The target was a DinI family protein from Enterobacterales, with the sequence: MRVEVLFDKQAKVSQPVMAALANELQKKISPQFPNARFRVASSSSTLLQVTGTKDETEYQSIQSIIQEIWEDDSWVPVN

The starting antibody Fv, numbered sequentially along its heavy (HC) and light (LC) chains, was: VH: QVQLVQSGAEVKKPGSSVKVSCKASGGRFSFNVIHWVRQAPGQGLEYLGYIVMIFGFTNYNEKFKGRVTITADKSTSTAYMELSSLRSEDTAVYYCARVVKTGSGYYEDYWGQGTMVTVSS VL: DVVMTQSPLSLPVTLGQPASISCRSSQSLKLSNGDNLLYWFQQRPGQSPRRLIYKASNRDSGVPDRFSGSGSGTDFTLKISRVEAEDVGVYYCMQRFYSPRTFGQGTKLEIK

All structures and outcomes described here were predicted by computation, and none was measured experimentally.

The HC V33R + LC F97S mutant was predicted to bind less strongly than its parent, the starting design. HC V33 had rested against target W70 and E71; arginine kept W70 but exchanged E71 for a hydrogen bond to target Q67. LC S97 gave up the phenylalanine's contacts with target S61 and S64. The pose shifted and HC H35 lost its hydrogen bond to target E71, although neither replacement could be blamed alone.

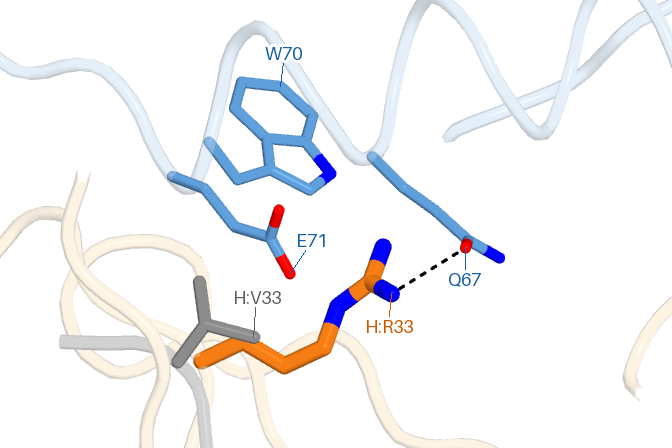
HC V33R beside target Q67, W70 and E71, with the old side chain gray, the new one orange and target residues blue. Each close-up shows one of several predicted models, with close polar atoms joined by dashes; the discussion ignores those that don't recur across predictions.

Following HC F57N + LC L37M, predicted binding was essentially unaltered. HC F57 had covered a largely hydrophobic target patch of V5, F7, T46, L47, L48 and W70, which asparagine only grazed. LC M37 lost a marginal contact with target E68. The aromatic ring thus appeared dispensable, perhaps because HC F31 now reached target F7 and V17. The parent was retained.

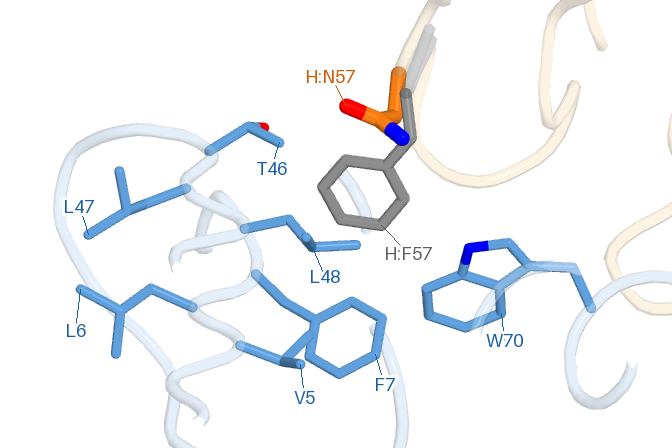
HC F57N with target V5, F7, T46, L48 and W70.

Under HC V33L + F55Y + F57I + V100D, modelled affinity held steady, and the parent was again kept. HC L33 contacted target Q67 and W70 instead of W70 and E71, while HC Y55 preserved the packing against target F7 and V13. HC I57 retained only target T46 and W70, and HC D100 brushed target E71. The first three replacements conserved hydrophobic or aromatic character, which may explain the tolerance.

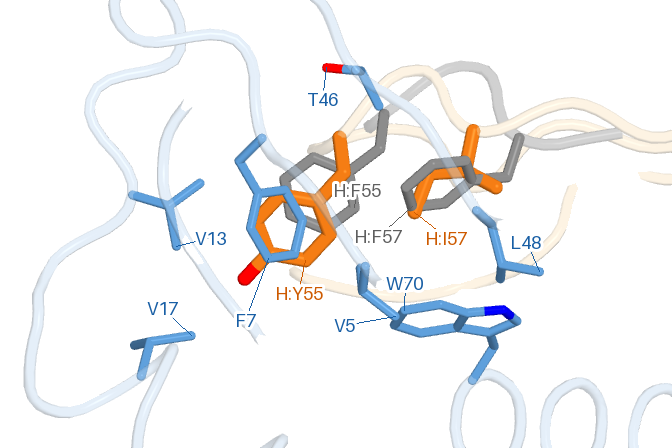
HC F57I + F55Y with target F7, V13, T46 and W70.

The LC S32I mutant bound more strongly than the parent in the prediction. Serine had lain against target Q32, whereas isoleucine reached target F33, T57 and E58 and formed a backbone hydrogen bond to target S61. HC R28 also gained hydrogen bonds to the target backbone at D73 and V76. Burial of a larger nonpolar side chain beside target F33 plausibly contributed, and this mutant became the parent.

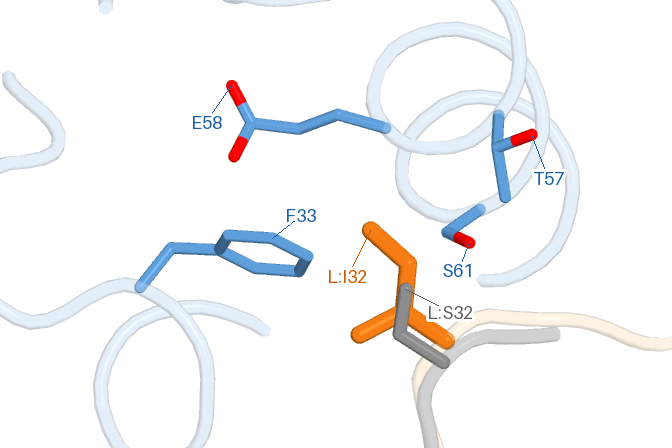
LC S32I with target F33, T57, E58 and S61, the old binder superimposed on the new pose.

Following HC N32P, computed binding was about the same, and the replacement was not kept. Asparagine had only skimmed target D73, and proline made no lasting contact, so there was apparently little to lose.

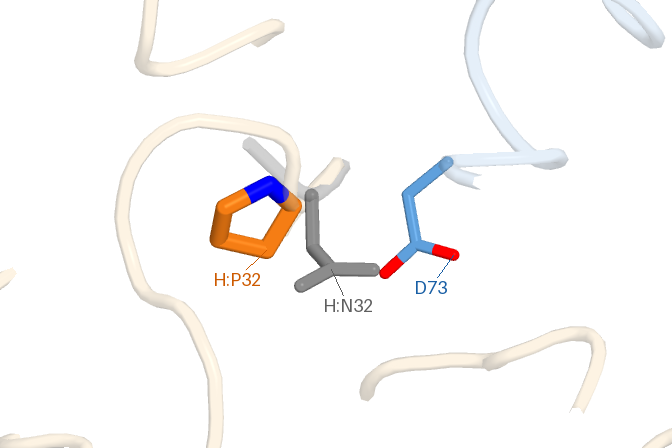
HC N32P near target D73.

Under HC F31Y + LC I32Y, predicted affinity went up, and both replacements were carried forward. HC Y31 lay against target V76, as phenylalanine had. LC Y32 kept target F33 and traded T57, E58 and S61 for target Q32. Elsewhere, LC R96 gained a salt bridge to target E68 and a backbone hydrogen bond to target S64. An aromatic ring may suit the surface around target F33, but neither tyrosine was tested alone.

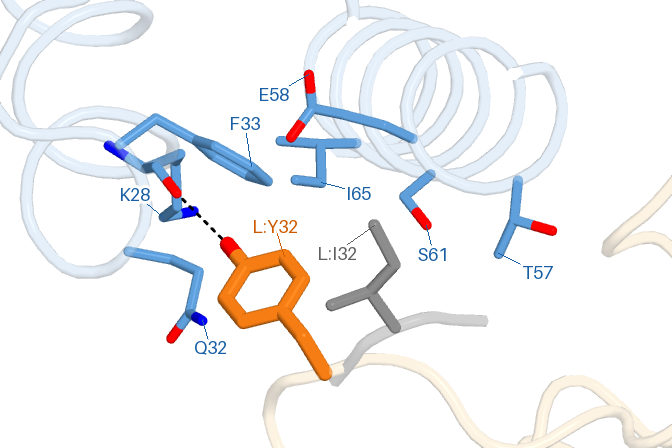
LC I32Y with target Q32, F33, T57, E58 and S61.

The HC M53S + LC Y32S mutant was predicted to bind less strongly than the parent. Neither residue at HC 53 made persistent contact with the target. LC S32 hydrogen-bonded to target Q32 but no longer reached F33, suggesting that a small polar group could not substitute for nonpolar packing there.

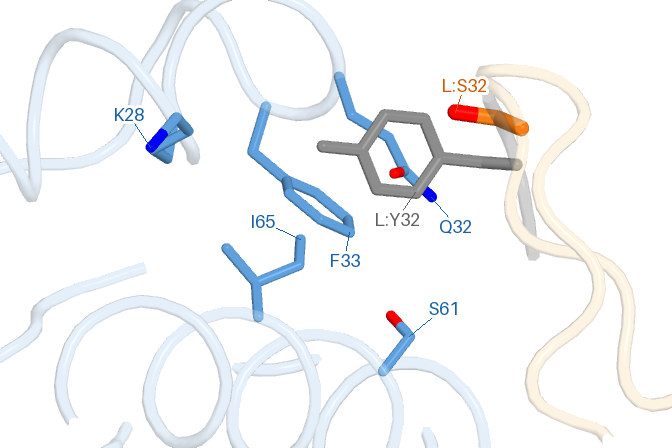
LC Y32S with target Q32 and F33.

Following LC Y32I + Y98Q, modelled binding was largely unchanged, and the parent stood. LC I32 left target Q32 but held F33 and recovered T57, E58 and S61. LC Y98 had hydrogen-bonded to target T57 and leaned on Q60; glutamine bonded to target E56 instead. In this background, isoleucine seemed an adequate alternative to tyrosine.

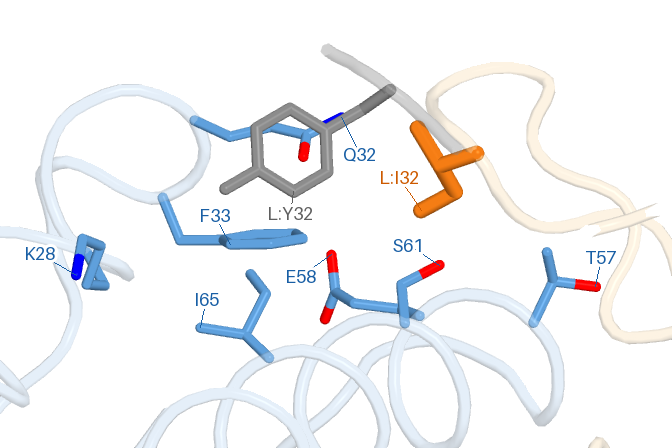
LC Y32I with target Q32, F33, T57, E58 and S61.

Under HC S30I + LC L31M + LC R96H + LC F97S, expected affinity went down. LC H96 touched target Q67 but lacked the arginine's salt bridge to target E68 and its hydrogen bonds to S64. LC S97 surrendered most of the packing against target Q60 and S61, although LC M31 added Q60 to its S61 contact. HC I30 lost a faint contact with target D73. The loss of charge at LC 96 and of bulk at LC 97 were plausible but inseparable causes.

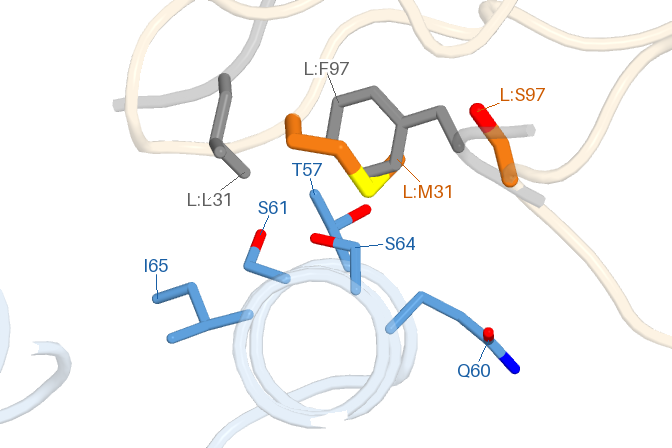
LC L31M + F97S with target Q60, S61 and S64.

The single LC Y98Q mutant was computed to bind about as strongly as the parent and was not adopted. Glutamine again exchanged target T57 and Q60 for a hydrogen bond to E56. HC H35 lost its bond to target E71, and HC K101 its salt bridge to target D72. New hydrogen bonds, from HC Y50 to target Q67 and between the backbones of HC K101 and target E71, may have compensated.

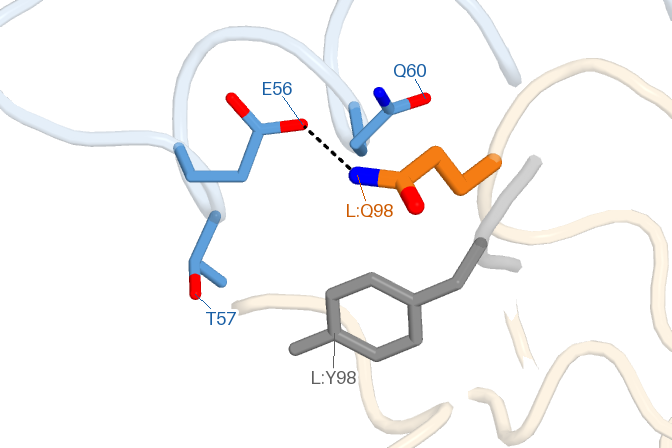
LC Y98Q with target E56, T57 and Q60.

Following HC V99Y + LC Y32M, predicted binding was reduced. HC 99 remained at the fringe of target E71, while LC M32 kept target F33 but lost target Q32. The HC K101 salt bridge to target D72 and the LC R96 bonds to target S64 also disappeared, despite a new bridge from HC R98 to target D73. The penalty may therefore have been partly indirect.

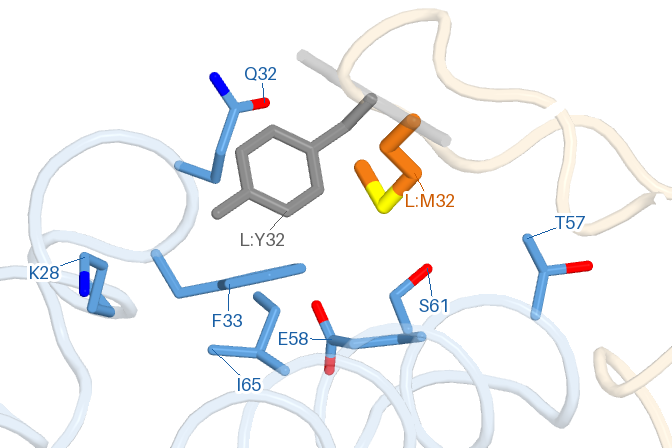
LC Y32M with target Q32 and F33.

Under HC H35K + Y107R, modelled affinity fell. HC K35 turned the histidine's hydrogen bond to target E71 into a salt bridge, but HC R107 lost the tyrosine's hydrogen bond to target D72, and LC R96 released target S64. Added positive charge was apparently not sufficient on this acidic surface.

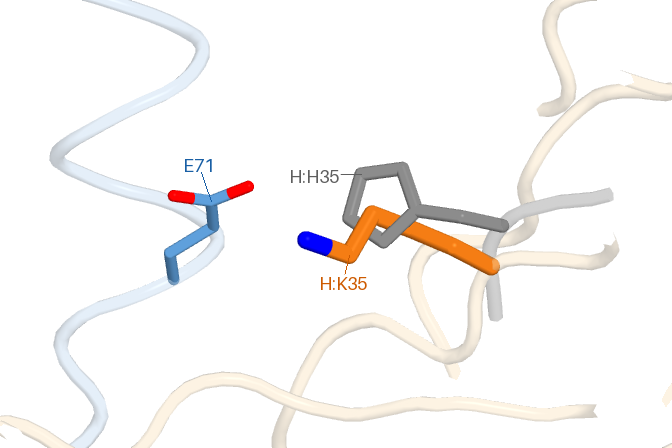
HC H35K with target E71.

The HC G56R + HC F57L + LC L31R + LC F97M mutant was predicted to bind more strongly than the parent and succeeded it. LC L31 had contacted only target S61; arginine lay along S61 and I65, hydrogen-bonded to S64 and formed a salt bridge with E68. LC R96 meanwhile moved from target S64 and E68 to a salt bridge with E71. HC R56 grazed target Q10 and T46, HC L57 kept only T46, and LC M97 kept target S61 but not Q60. Better pairing of arginines with the target's glutamates was a likely explanation, although no replacement was isolated.

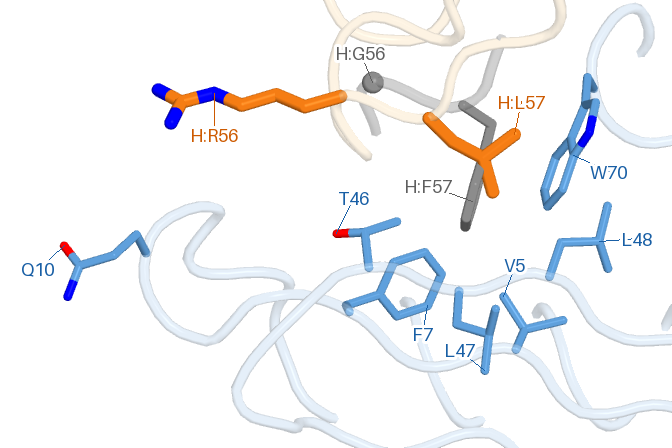
HC F57L + G56R with target F7, Q10, T46, L48 and W70.

Following LC R96G, computed binding was reduced. Glycine scarcely reached target S64 and could not bridge to target E71, and LC R101 lost its own salt bridge to that glutamate. This single replacement suggested that LC R96 both supplied charge and helped organize the neighbouring interaction.

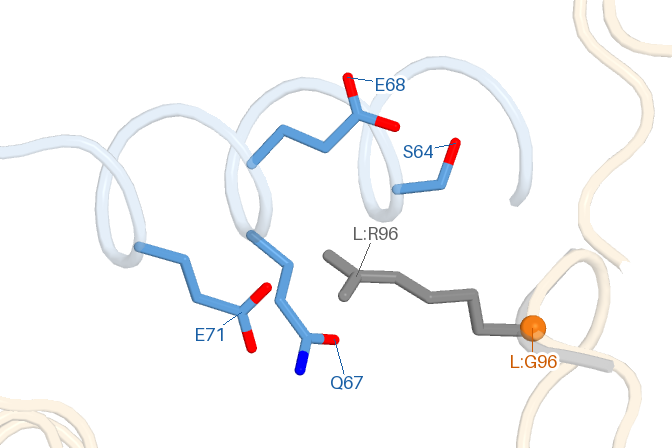
LC R96G with target S64, Q67, E68 and E71.

Under HC R28F, predicted affinity went down. Arginine had made only glancing contacts with target D73, V76 and V78, and phenylalanine made none that persisted. These contacts hardly explained the result, though longer-range attraction to target D73 may have mattered.

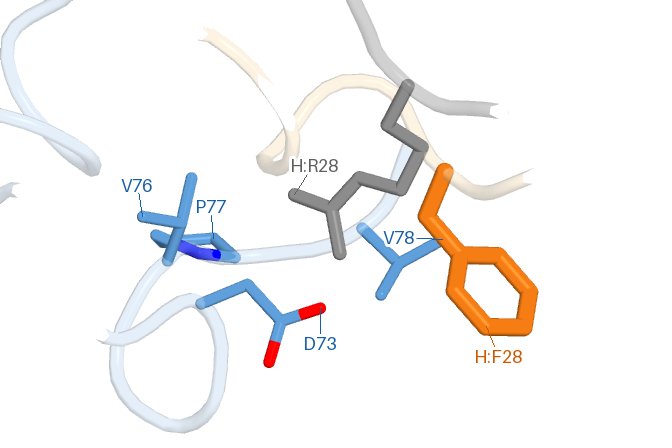
HC R28F with target D73, V76, P77 and V78.

The HC V100L + LC Y32I mutant was predicted to bind far less strongly than the parent. HC V100 had sat against target D73, which leucine merely brushed. LC Y32, by now spanning target Q32, F33, S61 and I65, gave way to an isoleucine touching only Q32, and LC Y98 lost its hydrogen bond to target T57. Isoleucine had been tolerated earlier, when it still reached target F33, so the large loss may have reflected its altered surroundings, HC V100L, or both.

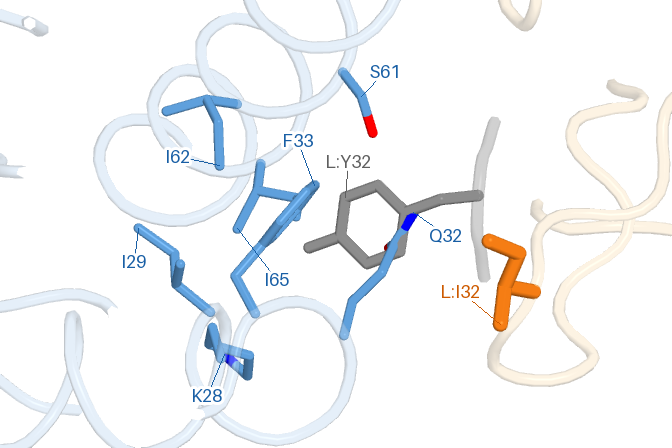
LC Y32I with target Q32, F33, S61 and I65.

The best design overall carried HC F31Y + G56R + F57L and LC L31R + S32Y + F97M. It was predicted to bind far more strongly than the starting design, through a confidently modelled interface, and its sequence was: VH: QVQLVQSGAEVKKPGSSVKVSCKASGGRFSYNVIHWVRQAPGQGLEYLGYIVMIFRLTNYNEKFKGRVTITADKSTSTAYMELSSLRSEDTAVYYCARVVKTGSGYYEDYWGQGTMVTVSS VL: DVVMTQSPLSLPVTLGQPASISCRSSQSLKRYNGDNLLYWFQQRPGQSPRRLIYKASNRDSGVPDRFSGSGSGTDFTLKISRVEAEDVGVYYCMQRMYSPRTFGQGTKLEIK

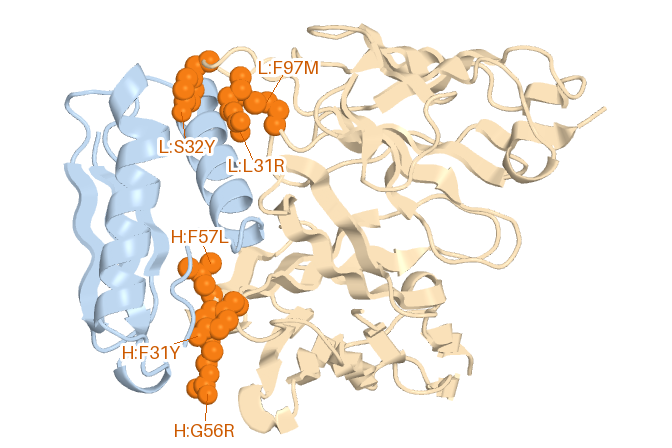
The final complex, with the target pale blue, the binder pale orange and side chains differing from the start as orange spheres.

Taken together, the predictions favored well-placed positive charge facing the target's acidic helix: LC R31 and K55 at target E68, and LC R96 and R101 at target E71, supported by a hydrogen bond from HC H35. They also favored a bulky side chain at LC 32 that reached target F33, with tyrosine the safer choice in the final background. Nonpolar and aromatic residues, HC V33, Y50, V52 and F55, enclosed target W70, whereas HC 57 and LC 98 tolerated change. The clearest replacements to avoid were LC R96G and HC R28F, each of which removed an arginine. Serine at LC 32 was also disfavored, as were, on evidence from combined replacements only, serine at LC 97, long basic side chains at HC 33, 35 and 107, and larger residues at HC 99 and 100.